# Tuning a nanobody against a MarR family regulator

The target is a MarR family transcriptional regulator from Eubacteriales, possibly just one domain of it.

Target sequence: MKNIGKMIHVIDVKLKRKIDRLADEYNLTLIQFIAMEHIFIASKKGDVFQRDLEAALDVRRSTISNVLGILENKGYIRRESVVCDARLKKLVLTSAGESTFIEFEQRLAQDEAQDFQVFTDDEMETLLRLLKRLSETIK

Starting nanobody: QVQLVESGGGLVQPGRSLRLSCAASGYTVSTKAMAWYRQAPGKQRELVASILLSGRTSYADSVKGRFTISRDNGKNTVYLQMNSLKPEDTAVYYCNVNGGDYWGQGTQVTVSS

Structure prediction before any mutation:
Amino acid sequence: MKNIGKMIHVIDVKLKRKIDRLADEYNLTLIQFIAMEHIFIASKKGDVFQRDLEAALDVRRSTISNVLGILENKGYIRRESVVCDARLKKLVLTSAGESTFIEFEQRLAQDEAQDFQVFTDDEMETLLRLLKRLSETIK
Amino acid sequence: QVQLVESGGGLVQPGRSLRLSCAASGYTVSTKAMAWYRQAPGKQRELVASILLSGRTSYADSVKGRFTISRDNGKNTVYLQMNSLKPEDTAVYYCNVNGGDYWGQGTQVTVSS
Repeated sequence: MKNIGKMIHVIDVKLKRKIDRLADEYNLTLIQFIAMEHIFIASKKGDVFQRDLEAALDVRRSTISNVLGILENKGYIRRESVVCDARLKKLVLTSAGESTFIEFEQRLAQDEAQDFQVFTDDEMETLLRLLKRLSETIK
Repeated sequence: QVQLVESGGGLVQPGRSLRLSCAASGYTVSTKAMAWYRQAPGKQRELVASILLSGRTSYADSVKGRFTISRDNGKNTVYLQMNSLKPEDTAVYYCNVNGGDYWGQGTQVTVSS
């Protein structure tokens, strides 16, 4: 078996560079986009606080504070008081933040689909199945 | 060198309209998400309107239905049409690449009777 790990790394580097160029069109970094994604998904289940992002993204408090400050200054998120305790501030995507996240996700999906046109539908299904198995095995 | 030059501000009476322009040089407005921000005295700068690469637009609740952001790729210019102006709209208005590093002088809009 040839060096599959090295091949995966090379592909990951190439994909990350493409994602970074796409994010730059929105003046976003990858971590800013990931923070917006988490707020979008988690807000469907309940209120989202900064501490939740710290845990979910496994980053330092100072890092997430900076990311959230930038997103707030861009107008992509806002902080809202919780009804029962005005000192608590939940994180909410603004309509601009939500629209930006959705458009970015759609464009990323389109770019990914174009990259994987080299595979037939059957090959793509097999590749996904094999990658999922590998991902679940590696600790 | 990237430059954004805002124009079209002025003093107007409540209920009137203004159209702001943002001329860009050093990059192409069609390749970036663009936005209008405003800053009133003593307040933080706030997002007013944005336009995405797809042409999709979003607005602050306070201006929804009254303001319209648009882009003319041929002129490399972004516009903000402001209708039914209120005294609360008084601010310096800035065009920007979604809160990027480059801020111009802005254009003053004053709505007063």

The site spans three stretches of the target: D24 to N27, N73 to Y76, and a helical face from S95 to R107. The nanobody meets it with all three CDR loops and part of its framework. Numbering is sequential along each chain, not by an antibody scheme.

Every structure and binding effect here is computed, not measured. Each round mutates the nanobody and compares the variant with the best design so far, the baseline.

Round 1. L53N changes a CDR2 leucine that rests against the target's E25 and Y26 and hydrogen bonds to E103 through its backbone. V97L changes a CDR3 valine whose backbone bonds to the target's N27. The variant is predicted to engage the target less strongly than the baseline does. It has no reliable pose, so neither mutation can be singled out.

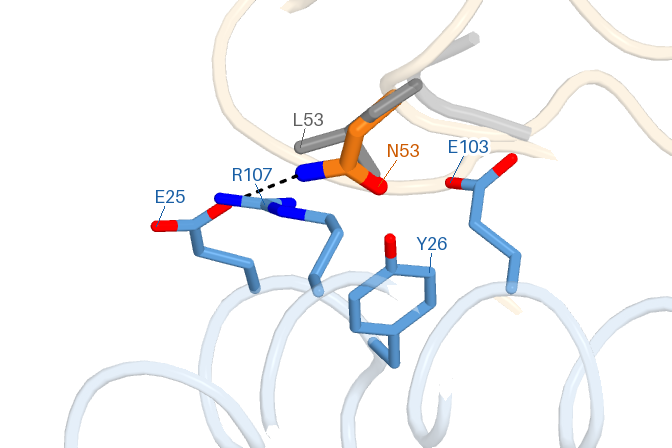
L53N beside the target's E25, Y26, E103 and R107, with the old side chain gray, the new one orange and target residues blue. Only one of the repeated predictions is pictured each time, with dashes for its possible hydrogen bonds; the text follows the consensus of the predictions, so the two can differ.

Round 2. Consider S50T, at a CDR2 serine that grazes the target's A96, together with V97N, at the valine bonded to N27. The pair tends to improve predicted binding, and both join the baseline. Neither new residue makes more than glancing contact. Elsewhere, the binder's N98 gains a hydrogen bond to the target's Y26 backbone, its R56 meets S99, and its S58 gives up a bond to S99 while settling against S95. The benefit may be indirect.

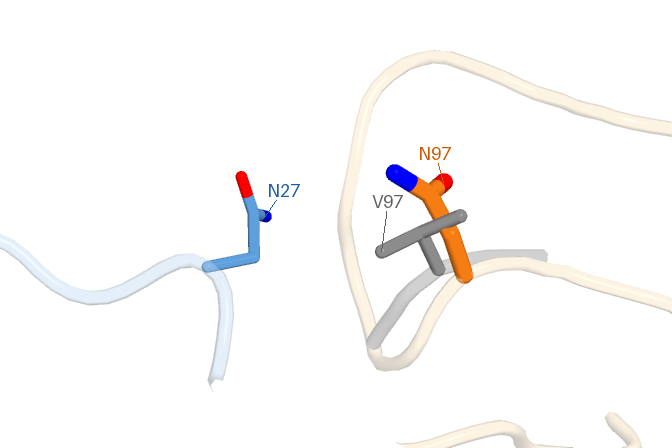
V97N with the target's N27.

Round 3. S58P replaces a CDR2 serine lying against the target's S95 and A96. Its computed effect on binding is favorable, and it is carried forward. Proline keeps those contacts and adds the target's S99, while the binder's S54 and R56 now lean on E103. The serine had already lost its bond to S99, so a rigid, nonpolar ring probably makes better use of this helix surface.

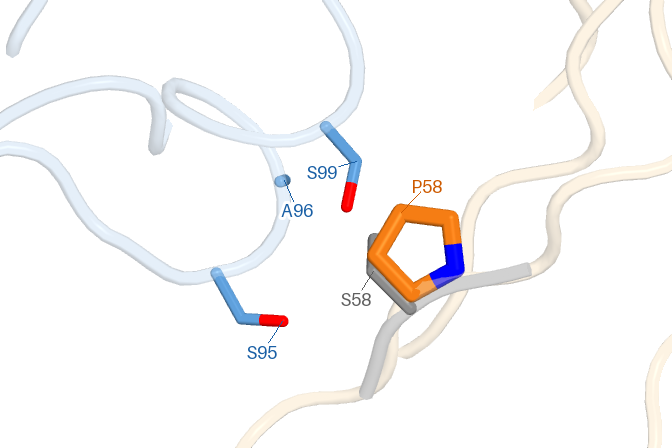
S58P with the target's S95, A96 and S99.

Round 4. L53P puts proline in place of the leucine touching the target's E25, Y26 and E103. Modelling suggests essentially unchanged binding, so the baseline stays. Proline has no backbone NH to donate, and only the contact with Y26 survives. The binder's R56 also loses its salt bridge to E103, while its N98 gains a backbone bond to K74. The lost links appear dispensable, or else compensated.

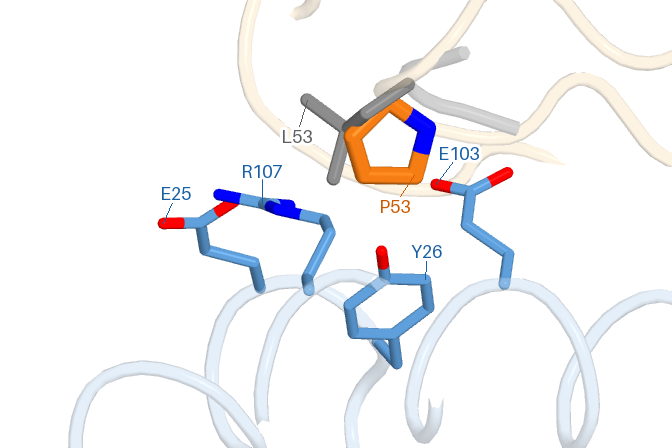
L53P with the target's E25, Y26, E103 and R107.

Round 5. L52Y changes a CDR2 leucine nestled among the target's Y26, S99, T100 and E103. R56N changes an arginine that forms a salt bridge with E103 and a hydrogen bond with Q106. It would seem that the pair leaves predicted affinity far lower. No dependable pose emerges. Tyrosine may be too large for the leucine's niche, though this round cannot separate that from the loss of arginine.

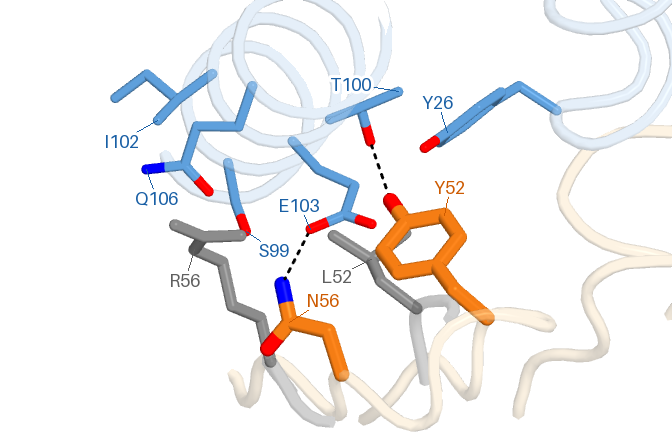
L52Y and R56N with the target's Y26, S99, T100, I102, E103 and Q106.

Round 6. R56N now comes alone, replacing the arginine that reaches the target's E103 and Q106. This variant is expected to engage the target about as strongly as the baseline does, and it is not adopted. Asparagine makes a neutral hydrogen bond to E103, so the salt bridge looks optional, as exposed ones often are. That points to L52Y as the main problem in round 5.

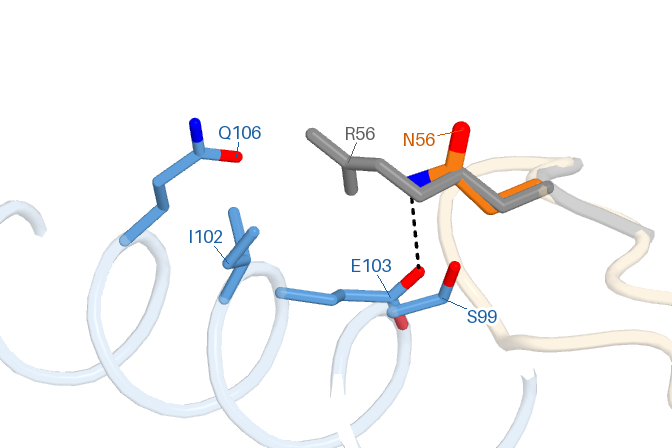
R56N with the target's S99, I102, E103 and Q106.

Round 7. Take T31G, at a CDR1 threonine that only brushes the target's E25, with L53P, at the leucine against E25 and Y26. Together they tend to leave predicted binding alone, and the baseline holds. Glycine still skims E25, and proline again keeps only Y26. The binder's K32 loses its salt bridge to D24 and its contact with E25, which suggests that this charge pair is also expendable.

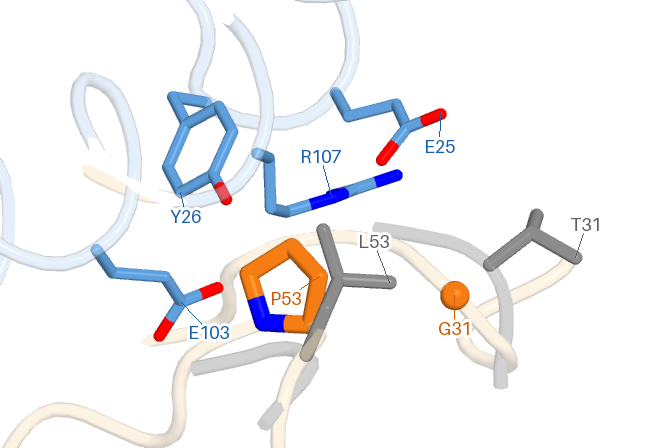
L53P and T31G with the target's E25, Y26, E103 and R107.

Round 8. A33L enlarges a CDR1 alanine that touches the target's Y26 and shares a backbone hydrogen bond with E25. Y59W changes a CDR2 tyrosine on the fringe of the target's S95. The computed effect is strongly unfavorable. Tryptophan stays peripheral. Leucine touches Y26 but loses the backbone bond, while the binder's L52 loses Y26 and its K32 loses D24 and E25. Extra bulk at 33 may wedge the surfaces apart, although it is not tested alone.

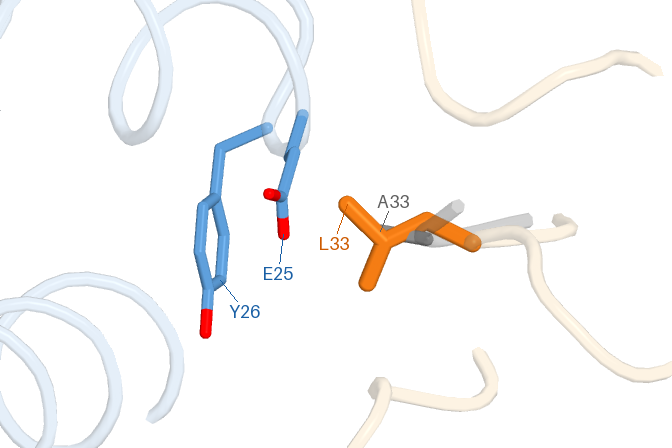
A33L with the target's E25 and Y26.

Round 9. L53E puts a charge where leucine meets the target's E25, Y26 and E103. G100S adds a side chain to a CDR3 glycine just within reach of the target's N27 and K74. The calculation suggests much poorer binding, and offers no trustworthy pose. A glutamate near two target glutamates could be repelled, but the serine may also disturb CDR3.

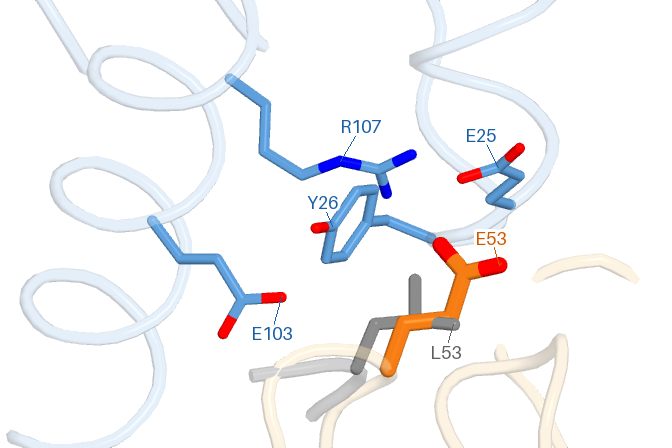
L53E, laid onto the baseline's pose, with the target's E25, Y26, E103 and R107.

Round 10. L52S shrinks the leucine among the target's Y26, S99, T100 and E103, and R56Y replaces the arginine bonded to E103 and Q106. These mutations appear to leave modelled affinity much lower. The pose is uncertain. Serine would leave the leucine's niche largely empty, which is a plausible cause, though the tyrosine could contribute.

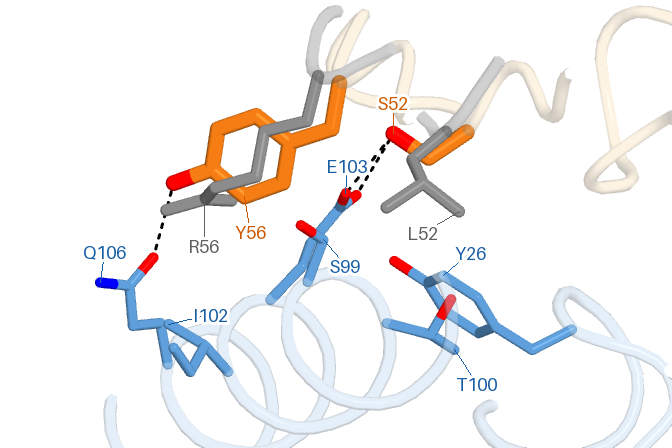
R56Y and L52S with the target's Y26, S99, T100, I102, E103 and Q106.

Round 11. G100F places an aromatic ring on the CDR3 glycine at the edge of the target's N27 and K74. The variant is predicted to engage the target far less strongly than the baseline does. Phenylalanine finds no lasting contact. Nearby hydrogen bonds reshuffle: the binder's N98 loses the Y26 backbone and its G99 loses N27, while N97 and N98 gain backbone bonds to N27 and K74, respectively. Glycine probably permits a loop shape that this side chain upsets.

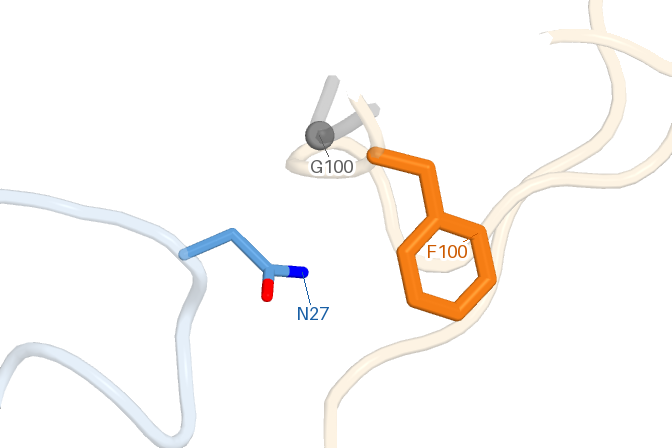
G100F with the target's N27.

Round 12. Consider two CDR3 mutations: N97A, at an asparagine that hardly reaches the target's N27, and G99R, at a glycine whose backbone bonds to N27 and K74. They tend to worsen predicted binding sharply, leaving no credible pose. A backbone held this close may have no room for arginine, but the alanine's share is unknown.

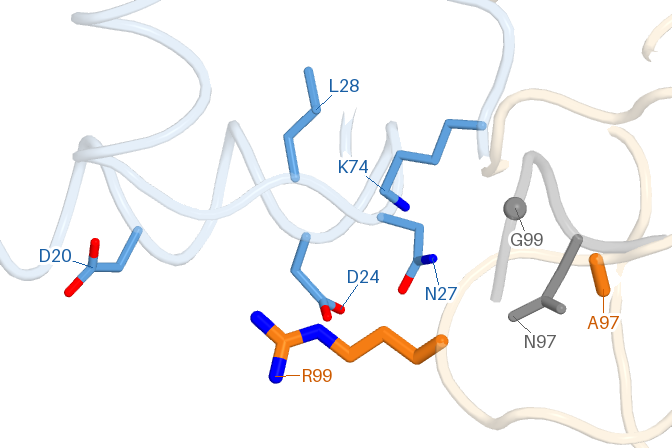
G99R and N97A, laid onto the baseline's pose, with the target's D20, D24, N27, L28 and K74.

Round 13. A33K replaces the alanine against the target's E25 and Y26, and R56S removes the arginine at E103 and Q106. The predicted effect is highly unfavorable. Serine only grazes the target's S99. Lysine touches Y26 but loses the E25 backbone bond and brings its positive charge near the target's R107. The binder's K32 and L52 lose the same contacts as in round 8, so crowding at 33 is again a suspect, perhaps compounded by repulsion.

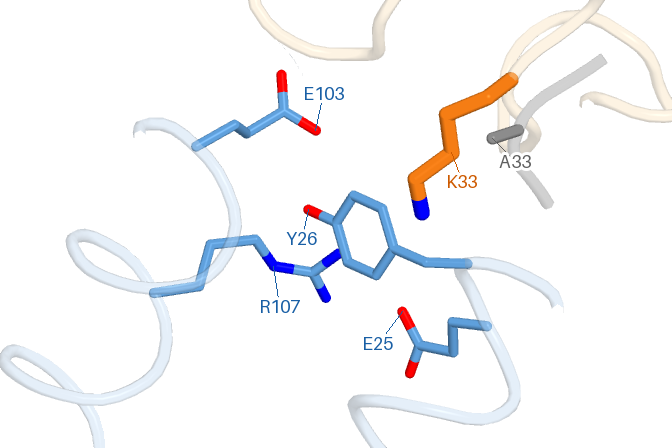
A33K with the target's E25, Y26, E103 and R107.

Round 14. N97T and G100H alter two CDR3 residues in marginal contact with the target's N27, the glycine also skirting K74. Modelling suggests far poorer binding. Threonine remains marginal, and histidine finds no stable partner. The binder's R56 lets go of E103, and its N98 again loses the Y26 backbone. The resemblance to round 11 hints that replacing G100 is the trouble.

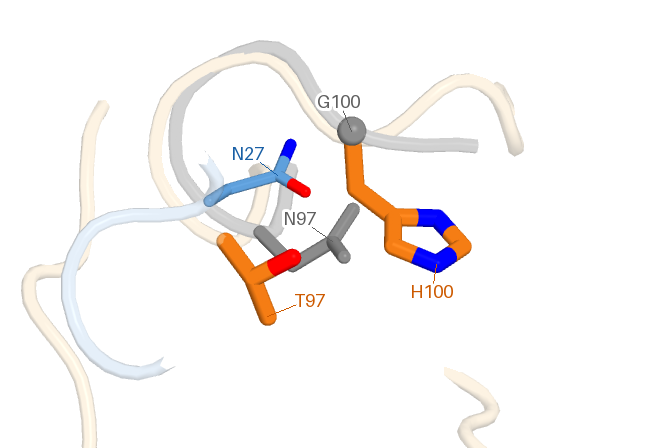
N97T and G100H with the target's N27.

Round 15. L52S again shortens the leucine among the target's Y26, S99, T100 and E103, this time with G99Y at the glycine bonded to N27 and K74. It would seem that predicted affinity ends up far lower. No pose is convincing. An emptied niche, a crowded CDR3 backbone or both could be responsible.

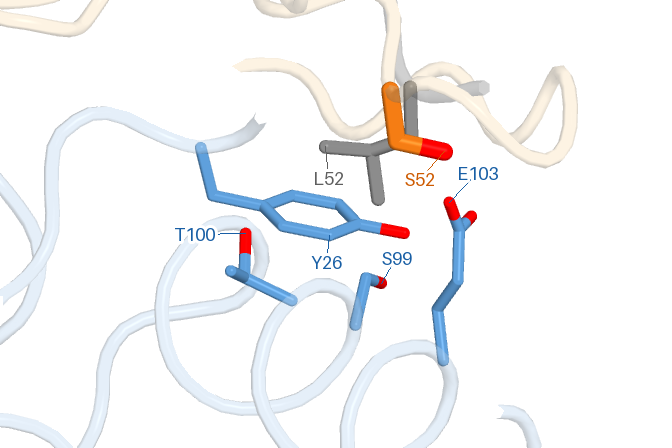
L52S, laid onto the baseline's pose, with the target's Y26, S99, T100 and E103.

Round 16. A33L and L53F enlarge two residues that both touch the target's E25 and Y26. The variant is expected to engage the target less strongly than the baseline does. Phenylalanine keeps the old contacts and also lies against E103 and R107. Leucine at 33 again lacks the E25 backbone bond, with the familiar losses at the binder's K32 and L52. The drop is milder than in round 8, so the ring may offset some harm, though the variants also differ at 59.

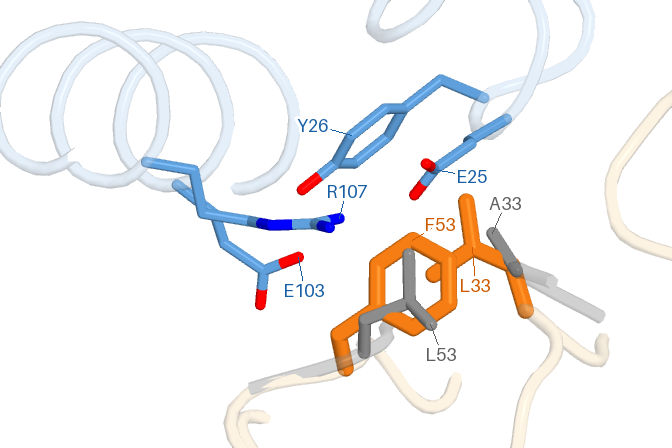
L53F and A33L with the target's E25, Y26, E103 and R107.

Round 17. Take L53V, at the leucine against the target's E25 and Y26, with R56N, at the arginine bonded to E103 and Q106. The pair tends to improve predicted binding, and both enter the baseline. Valine keeps the leucine's contacts, including the backbone bond to E103, and adds R107. Asparagine now scarcely reaches E103. Since R56N alone made little difference, valine is the likely source of the gain, perhaps because its compact, branched shape fits more snugly.

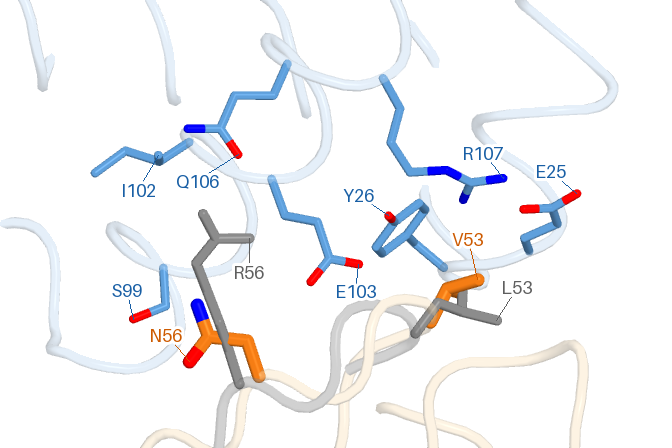
L53V and R56N with the target's E25, Y26, S99, I102, E103, Q106 and R107.

Round 18. L52I reshapes the leucine among the target's Y26, S99, T100 and E103, while Y59W enlarges the tyrosine bordering S95. The computed effect is severely unfavorable, with no reliable pose. Isoleucine matches leucine in size but branches closer to the backbone, so the niche may be particular about shape. Y59W also featured in round 8, however, and cannot be cleared.

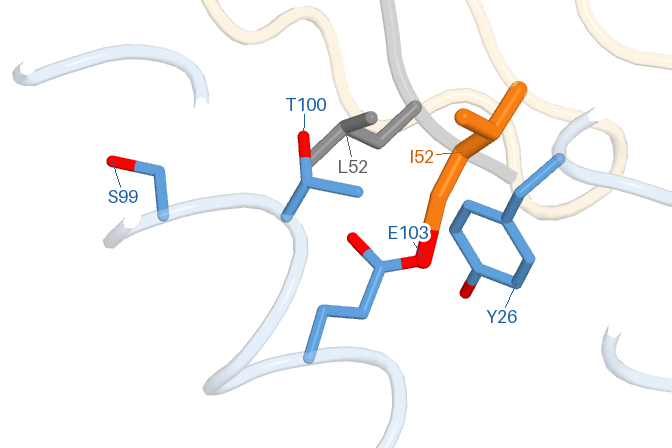
L52I with the target's Y26, S99, T100 and E103.

The best design is the one from round 17, carrying S50T, L53V, R56N, S58P and V97N. It is predicted to bind far better than the starting nanobody, and its interface is modelled with confidence.

Final nanobody: QVQLVESGGGLVQPGRSLRLSCAASGYTVSTKAMAWYRQAPGKQRELVATILVSGNTPYADSVKGRFTISRDNGKNTVYLQMNSLKPEDTAVYYCNNNGGDYWGQGTQVTVSS

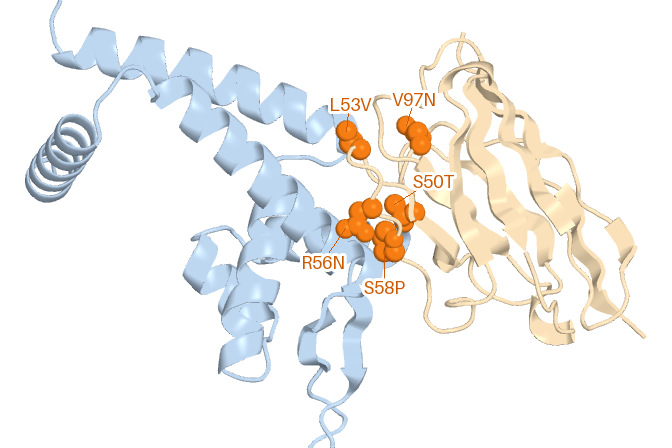
The whole final complex, with the target pale blue, the binder pale orange and side chains that differ from the start as orange spheres.

So what does this target want? The predictions favor close nonpolar packing around its Y26 and the neighboring helix. On the binder, that means leucine at 52, valine at 53 against E25, Y26 and R107, and proline at 58 over A96 and S99. They also favor a small alanine at 33, whose backbone can reach the target's E25.

In CDR3, the favored arrangement has N98 bonding to the target's Y26 backbone and to Y76, followed by glycines at 99 and 100. The binder's T50 and N97 help as a pair, for unclear reasons. Its framework residues Y37 and L47 cover the target's K74 to Y76, but are never varied.

The salt bridges from the binder's K32 and R56 look optional. The predictions argue against bulk at 33, replacing L52, side chains at 99 or 100, and asparagine or glutamate at 53. Most of those warnings come from paired mutations, and the best supported concern L52Y and G100F.